Designing a nanobody against a cyanobacterial nucleotidyltransferase

The target, a nucleotidyltransferase from Cyanobacteriota: MSRDQQSIQDIWNAAQEILSFTAGMDYESLVSDRRTQVAVLYEILIIGEAANRLSPEFRSQRPTVPWKDIIGMRNIVVHQYDQVDTEVVWDVICQDIPELINLIQPLL

The starting nanobody: QLQLVESGGGLVQAGGSMRLSCAASGSSYYRPVGWHRQAPGKQRELVAAIDDDDTTYDDSVKGRFTISRDNTKNTVYLQMNSLKVEDTAVYYCARKPLLSKDFDYWGQGTQVTVSS

Computed backbone of the complex, before any changes:
Amino acid sequence: MSRDQQSIQDIWNAAQEILSFTAGMDYESLVSDRRTQVAVLYEILIIGEAANRLSPEFRSQRPTVPWKDIIGMRNIVVHQYDQVDTEVVWDVICQDIPELINLIQPLL
Amino acid sequence: QLQLVESGGGLVQAGGSMRLSCAASGSSYYRPVGWHRQAPGKQRELVAAIDDDDTTYDDSVKGRFTISRDNTKNTVYLQMNSLKVEDTAVYYCARKPLLSKDFDYWGQGTQVTVSS
């Protein structure tokens, strides 16, 4: 497996872990579950870091994938240092992770 | 849950000014936000958009409208100056998911009516 293909696998696995960690939860459950909040933030960091490791060539061959925005998901974690914004985390889980999976799945 | 709440609409004389506000949860992670408008019998059109510090404007409003964002209030503004009767429309705030090309969530809209 190439370095780029390993990075794609890492993005996929992190997104799947987020779905697994939050399976069956509603917003109120997430608000009360700090362990899950932190676990999701960790996986979001992995997603951004793995996308950042992709070669420029790999990314340029797939210009319809929003690589800058995927890499920028790390910034969500940076803004959570002293206080987790559970609305932001929930929105990422419900809105962004499913779309990420759709974007990444064809690249596996 | 994501919510977009527009405010600031109403009746204004031509040549006047008005500021629209869009209060949005989660905008601190820098999602793109756009103002659209729909005049009676016409298709909804993008008026202005903001993505981080990058702004874009429809040619019909350039120089008259300004989009801005206050991250401390999670609010996006549309300052509308030199208003014309043809600016009369329902104005909608909308946002894109971080990883999508399309605006996926829309506010309920606020009416702007410009009288001559």

The site is mostly helical and rich in acidic residues. In the binder's CDR1 loop, Tyr30 hydrogen-bonds to target His79, and Arg31 forms salt bridges with target Asp91 and Asp96. In CDR3, Arg95 also pairs with target Asp91, Leu98 rests on target Asp69, and Leu99 nestles among target Pro66, Ile70, Leu100 and Leu103.

All structures and binding outcomes here are predictions from modeled complexes, not measurements. Numbering is sequential along each chain and follows no antibody scheme. Each mutant alters the working design, the best binder so far.

Q: Is the mutant with Tyr30 to Phe and Leu98 to Arg a stronger binder than the starting design?

A: No, it is predicted to be equivalent. Phe30 loses the hydrogen bond but still lies against target His79 and reaches target Val88, suggesting the hydroxyl is dispensable. Arg98 only grazes the target. Neither substitution is kept.

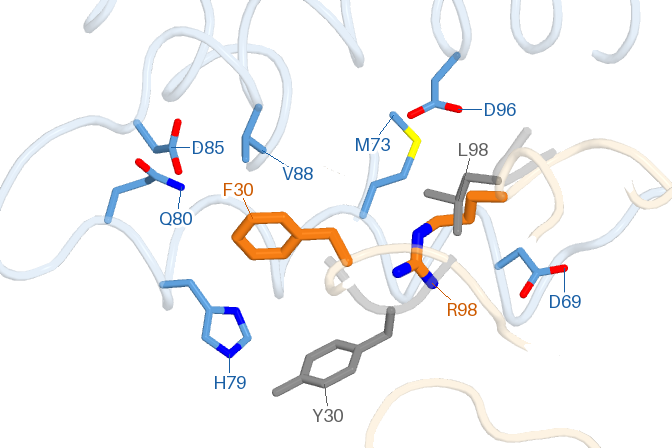
Tyr30 to Phe and Leu98 to Arg, with old side chains gray, new ones orange, and target residues including Asp69 and His79 blue. In every panel, a dashed line is a polar contact in that particular model; the discussion ignores those that don't recur across predictions.

Q: Do Arg31 to Asn and Pro97 to His improve complementarity?

A: No, predicted binding is about unchanged. Asn31 gives up the salt bridges, while His97 in CDR3 hydrogen-bonds to target Asp91 and touches target Gln95, perhaps compensating. The starting design stays.

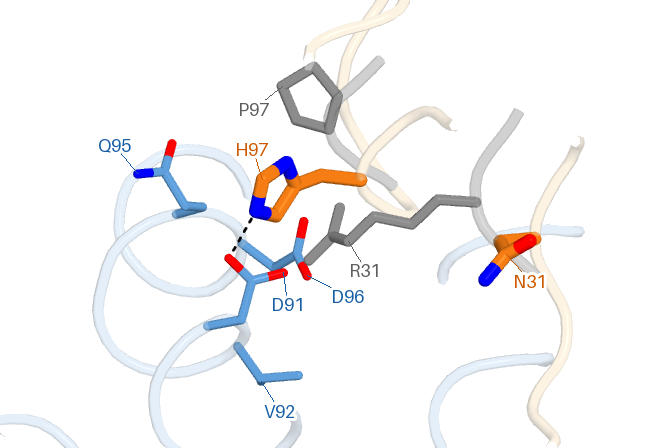
Arg31 to Asn and Pro97 to His, with target Asp91, Gln95 and Asp96.

Q: Could Tyr29 to Asn and Arg95 to Tyr weaken the interaction?

A: Yes, they are predicted to weaken it, and both are dropped. The mutant cannot be placed reliably. Tyr29 in CDR1 only brushed target Val88, so losing Arg95's charge beside target Asp91 seems the likelier cause.

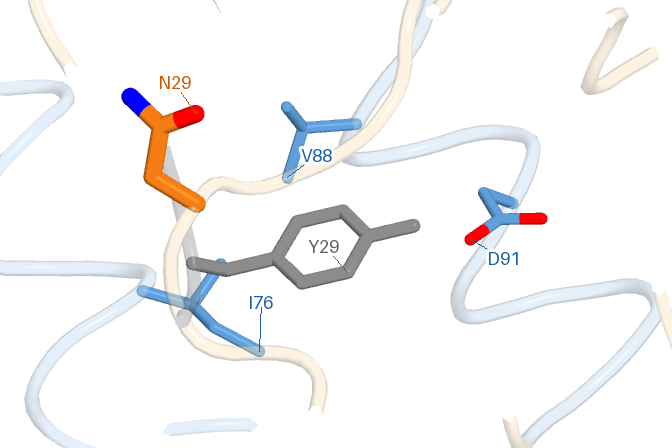
Tyr29 to Asn, laid onto the earlier design's pose, with target Val88 and Asp91.

Q: Do Arg31 to Leu and Leu98 to Arg make a stronger binder?

A: No, the prediction is equivalent, so neither is kept. Leu31 loses the salt bridges, but Arg98 forms one with target Asp69, possibly offsetting the loss.

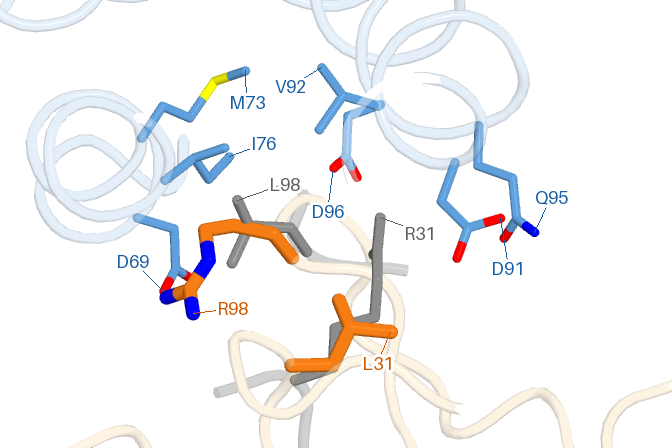
Arg31 to Leu and Leu98 to Arg, with target Asp69, Asp91 and Asp96.

Q: Do Val33 to Ala, Asp54 to Glu, Pro97 to Glu and Leu98 to Tyr improve the fit?

A: No, predicted binding worsens, and the mutant is discarded. Without a dependable pose, the cause is unclear. Val33 and Asp54 had no steady contacts, but Glu97 might be repelled by target Asp96.

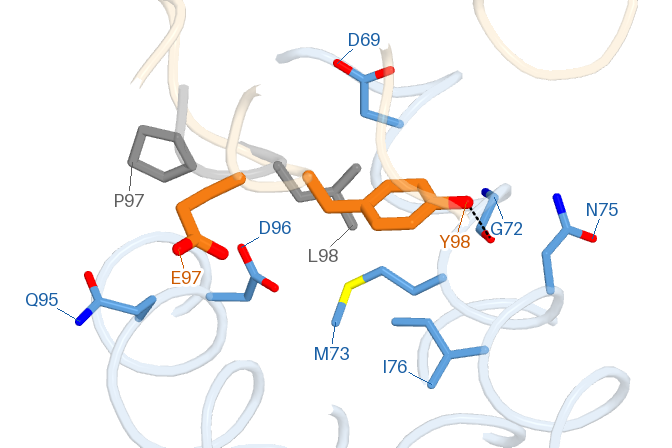
Pro97 to Glu and Leu98 to Tyr, with target Asp69, Gln95 and Asp96.

Q: Could Tyr30 to Asn and Arg31 to Lys weaken the interaction?

A: Yes, weaker binding is expected, and the starting design stays. The pose is uncertain. Asparagine may cover target His79 less well than a ring, and lysine keeps the charge but may bridge the target aspartates less readily than arginine.

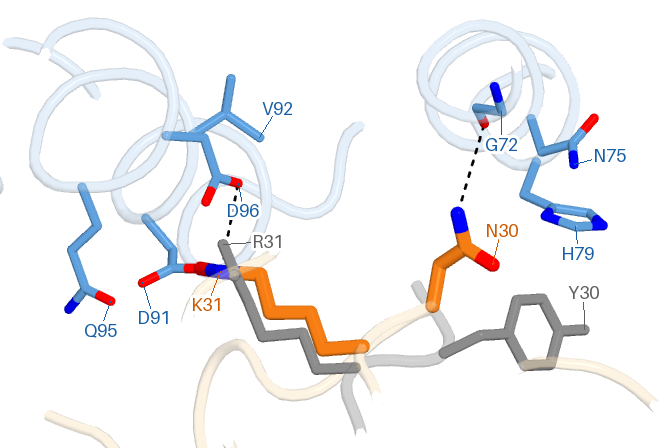
Tyr30 to Asn and Arg31 to Lys, with target His79, Asp91 and Asp96.

Q: Is the mutant with Gly26 to Tyr and Tyr29 to Arg a stronger binder?

A: Yes, it is predicted stronger and becomes the working design. Where glycine had no steady contact, Tyr26 lies against target Glu87 and hydrogen-bonds to target Asp91. Arg29 meets target His79 and brings positive charge toward an acidic surface. Either CDR1 change could be responsible.

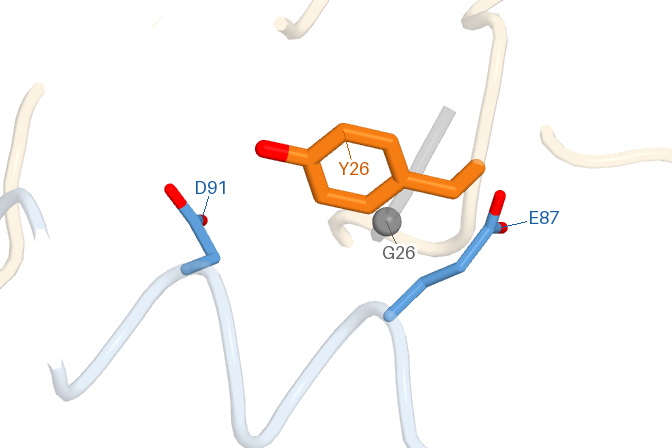
Gly26 to Tyr, the old binder laid onto the new pose, with target Glu87 and Asp91.

Q: Do Tyr26 to Leu and Arg95 to Phe improve complementarity?

A: No, predicted binding worsens greatly, and both are rejected. No trustworthy pose emerges. Polar partners of target Asp91 become hydrophobic, which plausibly leaves its charge poorly satisfied.

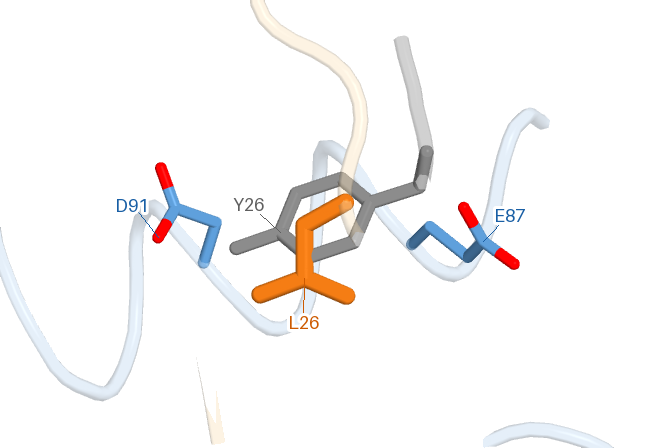
Tyr26 to Leu, with target Glu87 and Asp91.

Q: Could Tyr26 to Gly and Asp52 to Ser weaken the interaction?

A: Unlikely; they are predicted to strengthen it, and both carry forward. Position 26 loses its grip, but Ser27 now touches target Asp91, and Arg29 leaves target His79 for salt bridges with target Asp85 and Glu87. Ser52 in CDR2 has no steady contact, though shedding a negative charge may help.

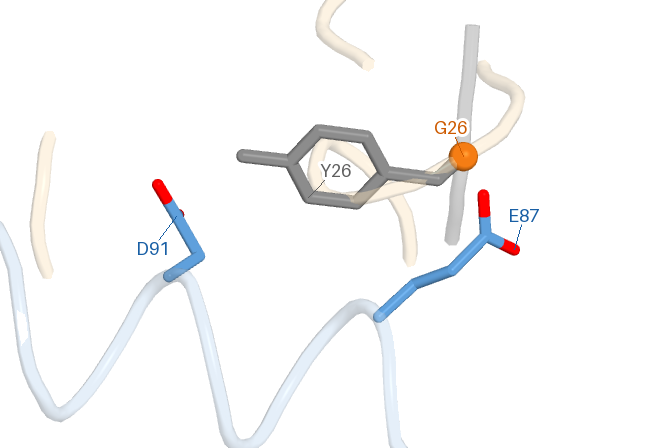
Tyr26 to Gly, with target Glu87 and Asp91.

Q: Do Tyr30 to Val, Arg31 to Ser, Asp54 to Tyr and Pro97 to Leu make a stronger binder?

A: No, it is predicted far weaker and is dropped. In the working design, Asp54 in CDR2 now pairs with target Lys68, and Pro97 rests on target Gln95. The mutant's placement is unresolved, but removing the salt bridges of both Arg31 and Asp54 is probably costly.

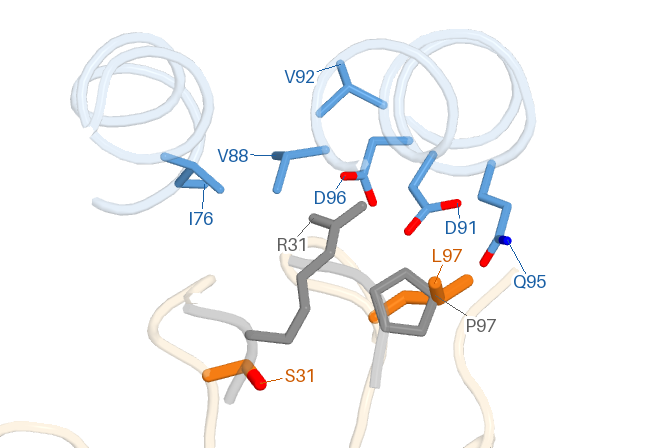
Arg31 to Ser and Pro97 to Leu, with target Asp91, Gln95 and Asp96.

Q: Do Pro97 to Ser and Leu98 to Met improve the fit?

A: No, predicted binding worsens sharply, and neither is kept. The model finds no reliable pose. Losing proline's rigidity may loosen CDR3, and flexible methionine may sit less snugly than leucine on target Asp69 and Met73.

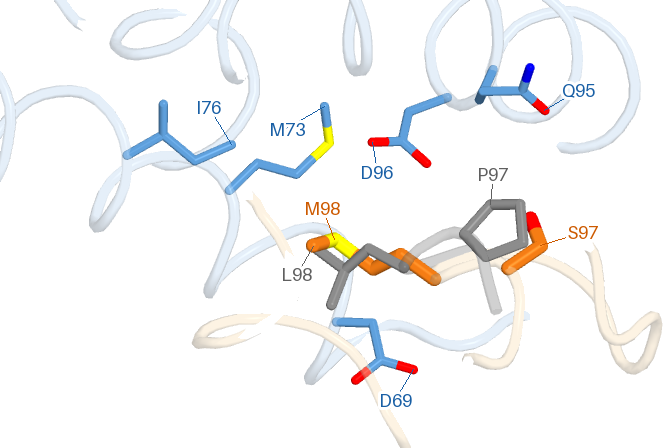
Pro97 to Ser and Leu98 to Met, with target Asp69, Met73 and Gln95.

Q: Could Arg29 to Tyr, Asp53 to Gly, Leu98 to Arg and Lys101 to Ser weaken the interaction?

A: Yes, much weaker binding is predicted, so the working design stands. Tyr29 trades arginine's salt bridges for contacts with target His79, Gln80 and Val88, while binder Ser27, Tyr30 and Pro97 lose packing. Arg98 pairs with target Asp69, apparently too little to compensate. Positions 53 and 101 have no steady contacts either way.

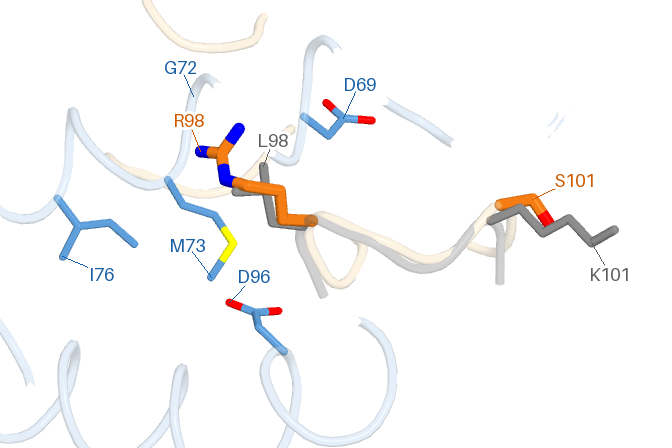
Leu98 to Arg and Lys101 to Ser, with target Asp69, Met73 and Asp96.

Q: Do Ser27 to Tyr, Arg29 to Tyr, Leu98 to Trp and Ser100 to Lys make a stronger binder?

A: No, it is computed to be far weaker and is discarded. Tyr27, Trp98 and Lys100 reach target Val88, Gly72 and Glu99, respectively. Yet Arg29's salt bridges and Pro97's packing vanish again, suggesting that added bulk cannot replace them.

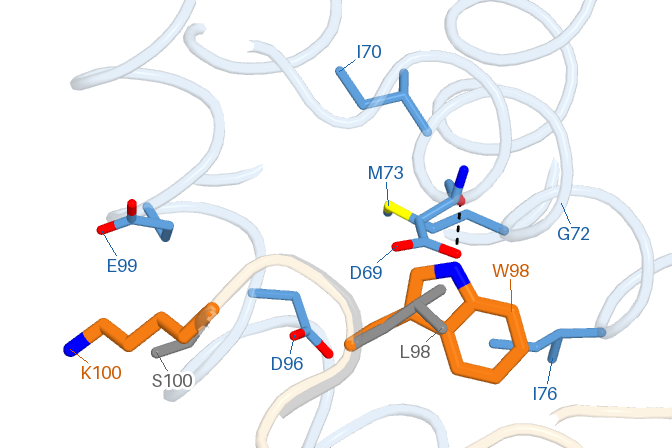
Leu98 to Trp and Ser100 to Lys, with target Gly72, Met73 and Glu99.

Q: Do Gly26 to His, Ser28 to Ile, Tyr30 to Met and Asp51 to Asn improve complementarity?

A: Yes, predicted binding improves, and this becomes the working design. Asp51 in CDR2 sat near the like-charged target Asp69, whereas neutral Asn51 hydrogen-bonds to it, plausibly relieving repulsion. His26 leans on target Glu87, Met30 still covers target His79, and Ile28 has no steady contact. Ser27 leaves target Asp91 to hydrogen-bond with target Asp85 and Glu87, while Arg29 loses its bridge to the latter. No substitution can be credited alone.

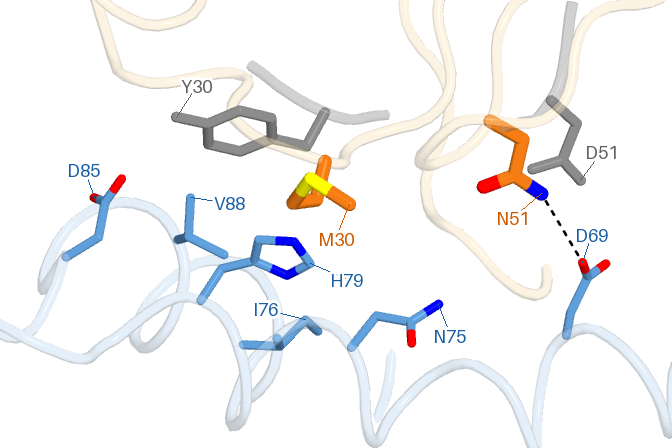
Tyr30 to Met and Asp51 to Asn, with target Asp69 and His79.

Q: Could His26 to Gly, Asn51 to Glu, Ser52 to Asp and Pro97 to Gly weaken the interaction?

A: Yes, a large weakening is predicted, and none is kept. The hydrogen bonds from Asn51 to target Asp69 and from Ser52 to target Asn75 disappear, and both glycines give up packing. Added negative charge in CDR2 probably suits this surface poorly.

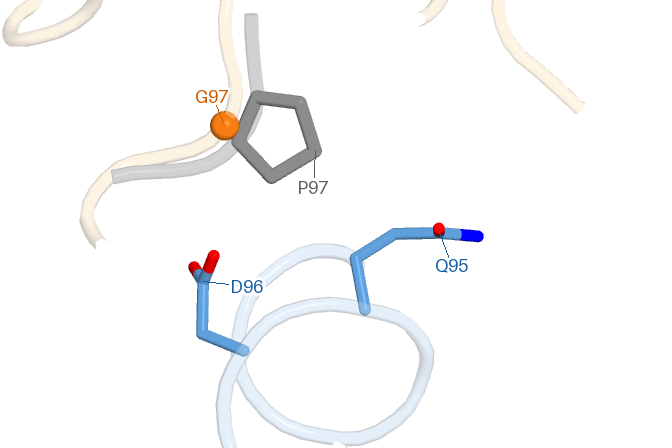
Pro97 to Gly, with target Gln95 and Asp96.

Q: Is the mutant with Arg31 to Phe and Asn51 to Gly a stronger binder?

A: No, it is predicted far weaker and is rejected. Phe31 touches target Val88 and Asp91 but cannot form salt bridges, Gly51 loses the hydrogen bond, and Asp54 parts from target Lys68. Packing seems a poor exchange for these polar links.

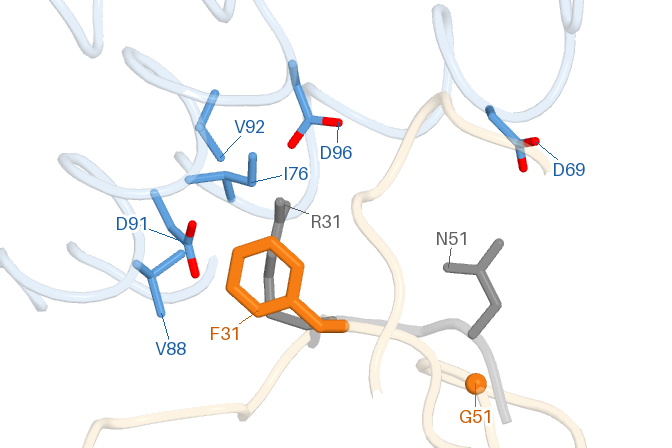
Arg31 to Phe and Asn51 to Gly, with target Asp69, Asp91 and Asp96.

The best design overall carries Gly26 to His, Ser28 to Ile, Tyr29 to Arg, Tyr30 to Met, Asp51 to Asn and Asp52 to Ser, and is predicted to bind far better than the start.

Its sequence: QLQLVESGGGLVQAGGSMRLSCAASHSIRMRPVGWHRQAPGKQRELVAAINSDDTTYDDSVKGRFTISRDNTKNTVYLQMNSLKVEDTAVYYCARKPLLSKDFDYWGQGTQVTVSS

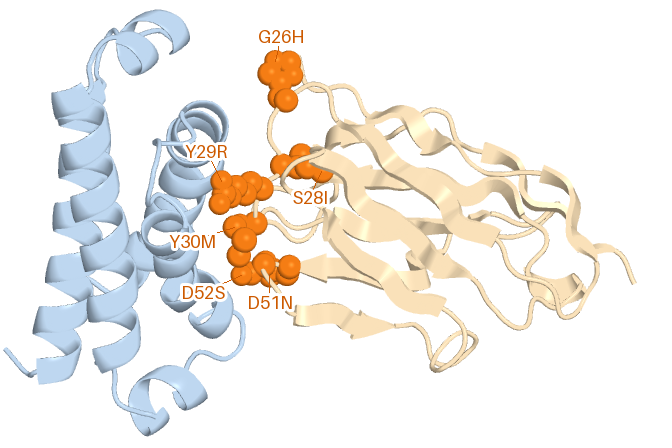
The final complex, target pale blue and binder pale orange, with side chains that differ from the start as orange spheres.

The predictions favor a binder that meets this acidic site with positive charge and hydrogen bonds, although no substitution is tested alone. They favor Arg31 and Arg95 facing target Asp91, with Arg31's loss tolerated only alongside a new polar contact elsewhere. Arg29 appears in every improved design, though its final contacts do not explain its value. Neutral polar residues suit positions 51 and 52, while Asp54 has a partner in target Lys68.

For fit, they favor His26 and Ser27 beside target Glu87, a ring or methionine at 30 against target His79, Pro97 on target Gln95, and Leu98 on target Asp69 and Met73. Leu99, never varied, fills the hydrophobic patch. They disfavor aromatic replacements for the arginines, acids at 51, 52 or 97, and serine or glycine in place of Pro97.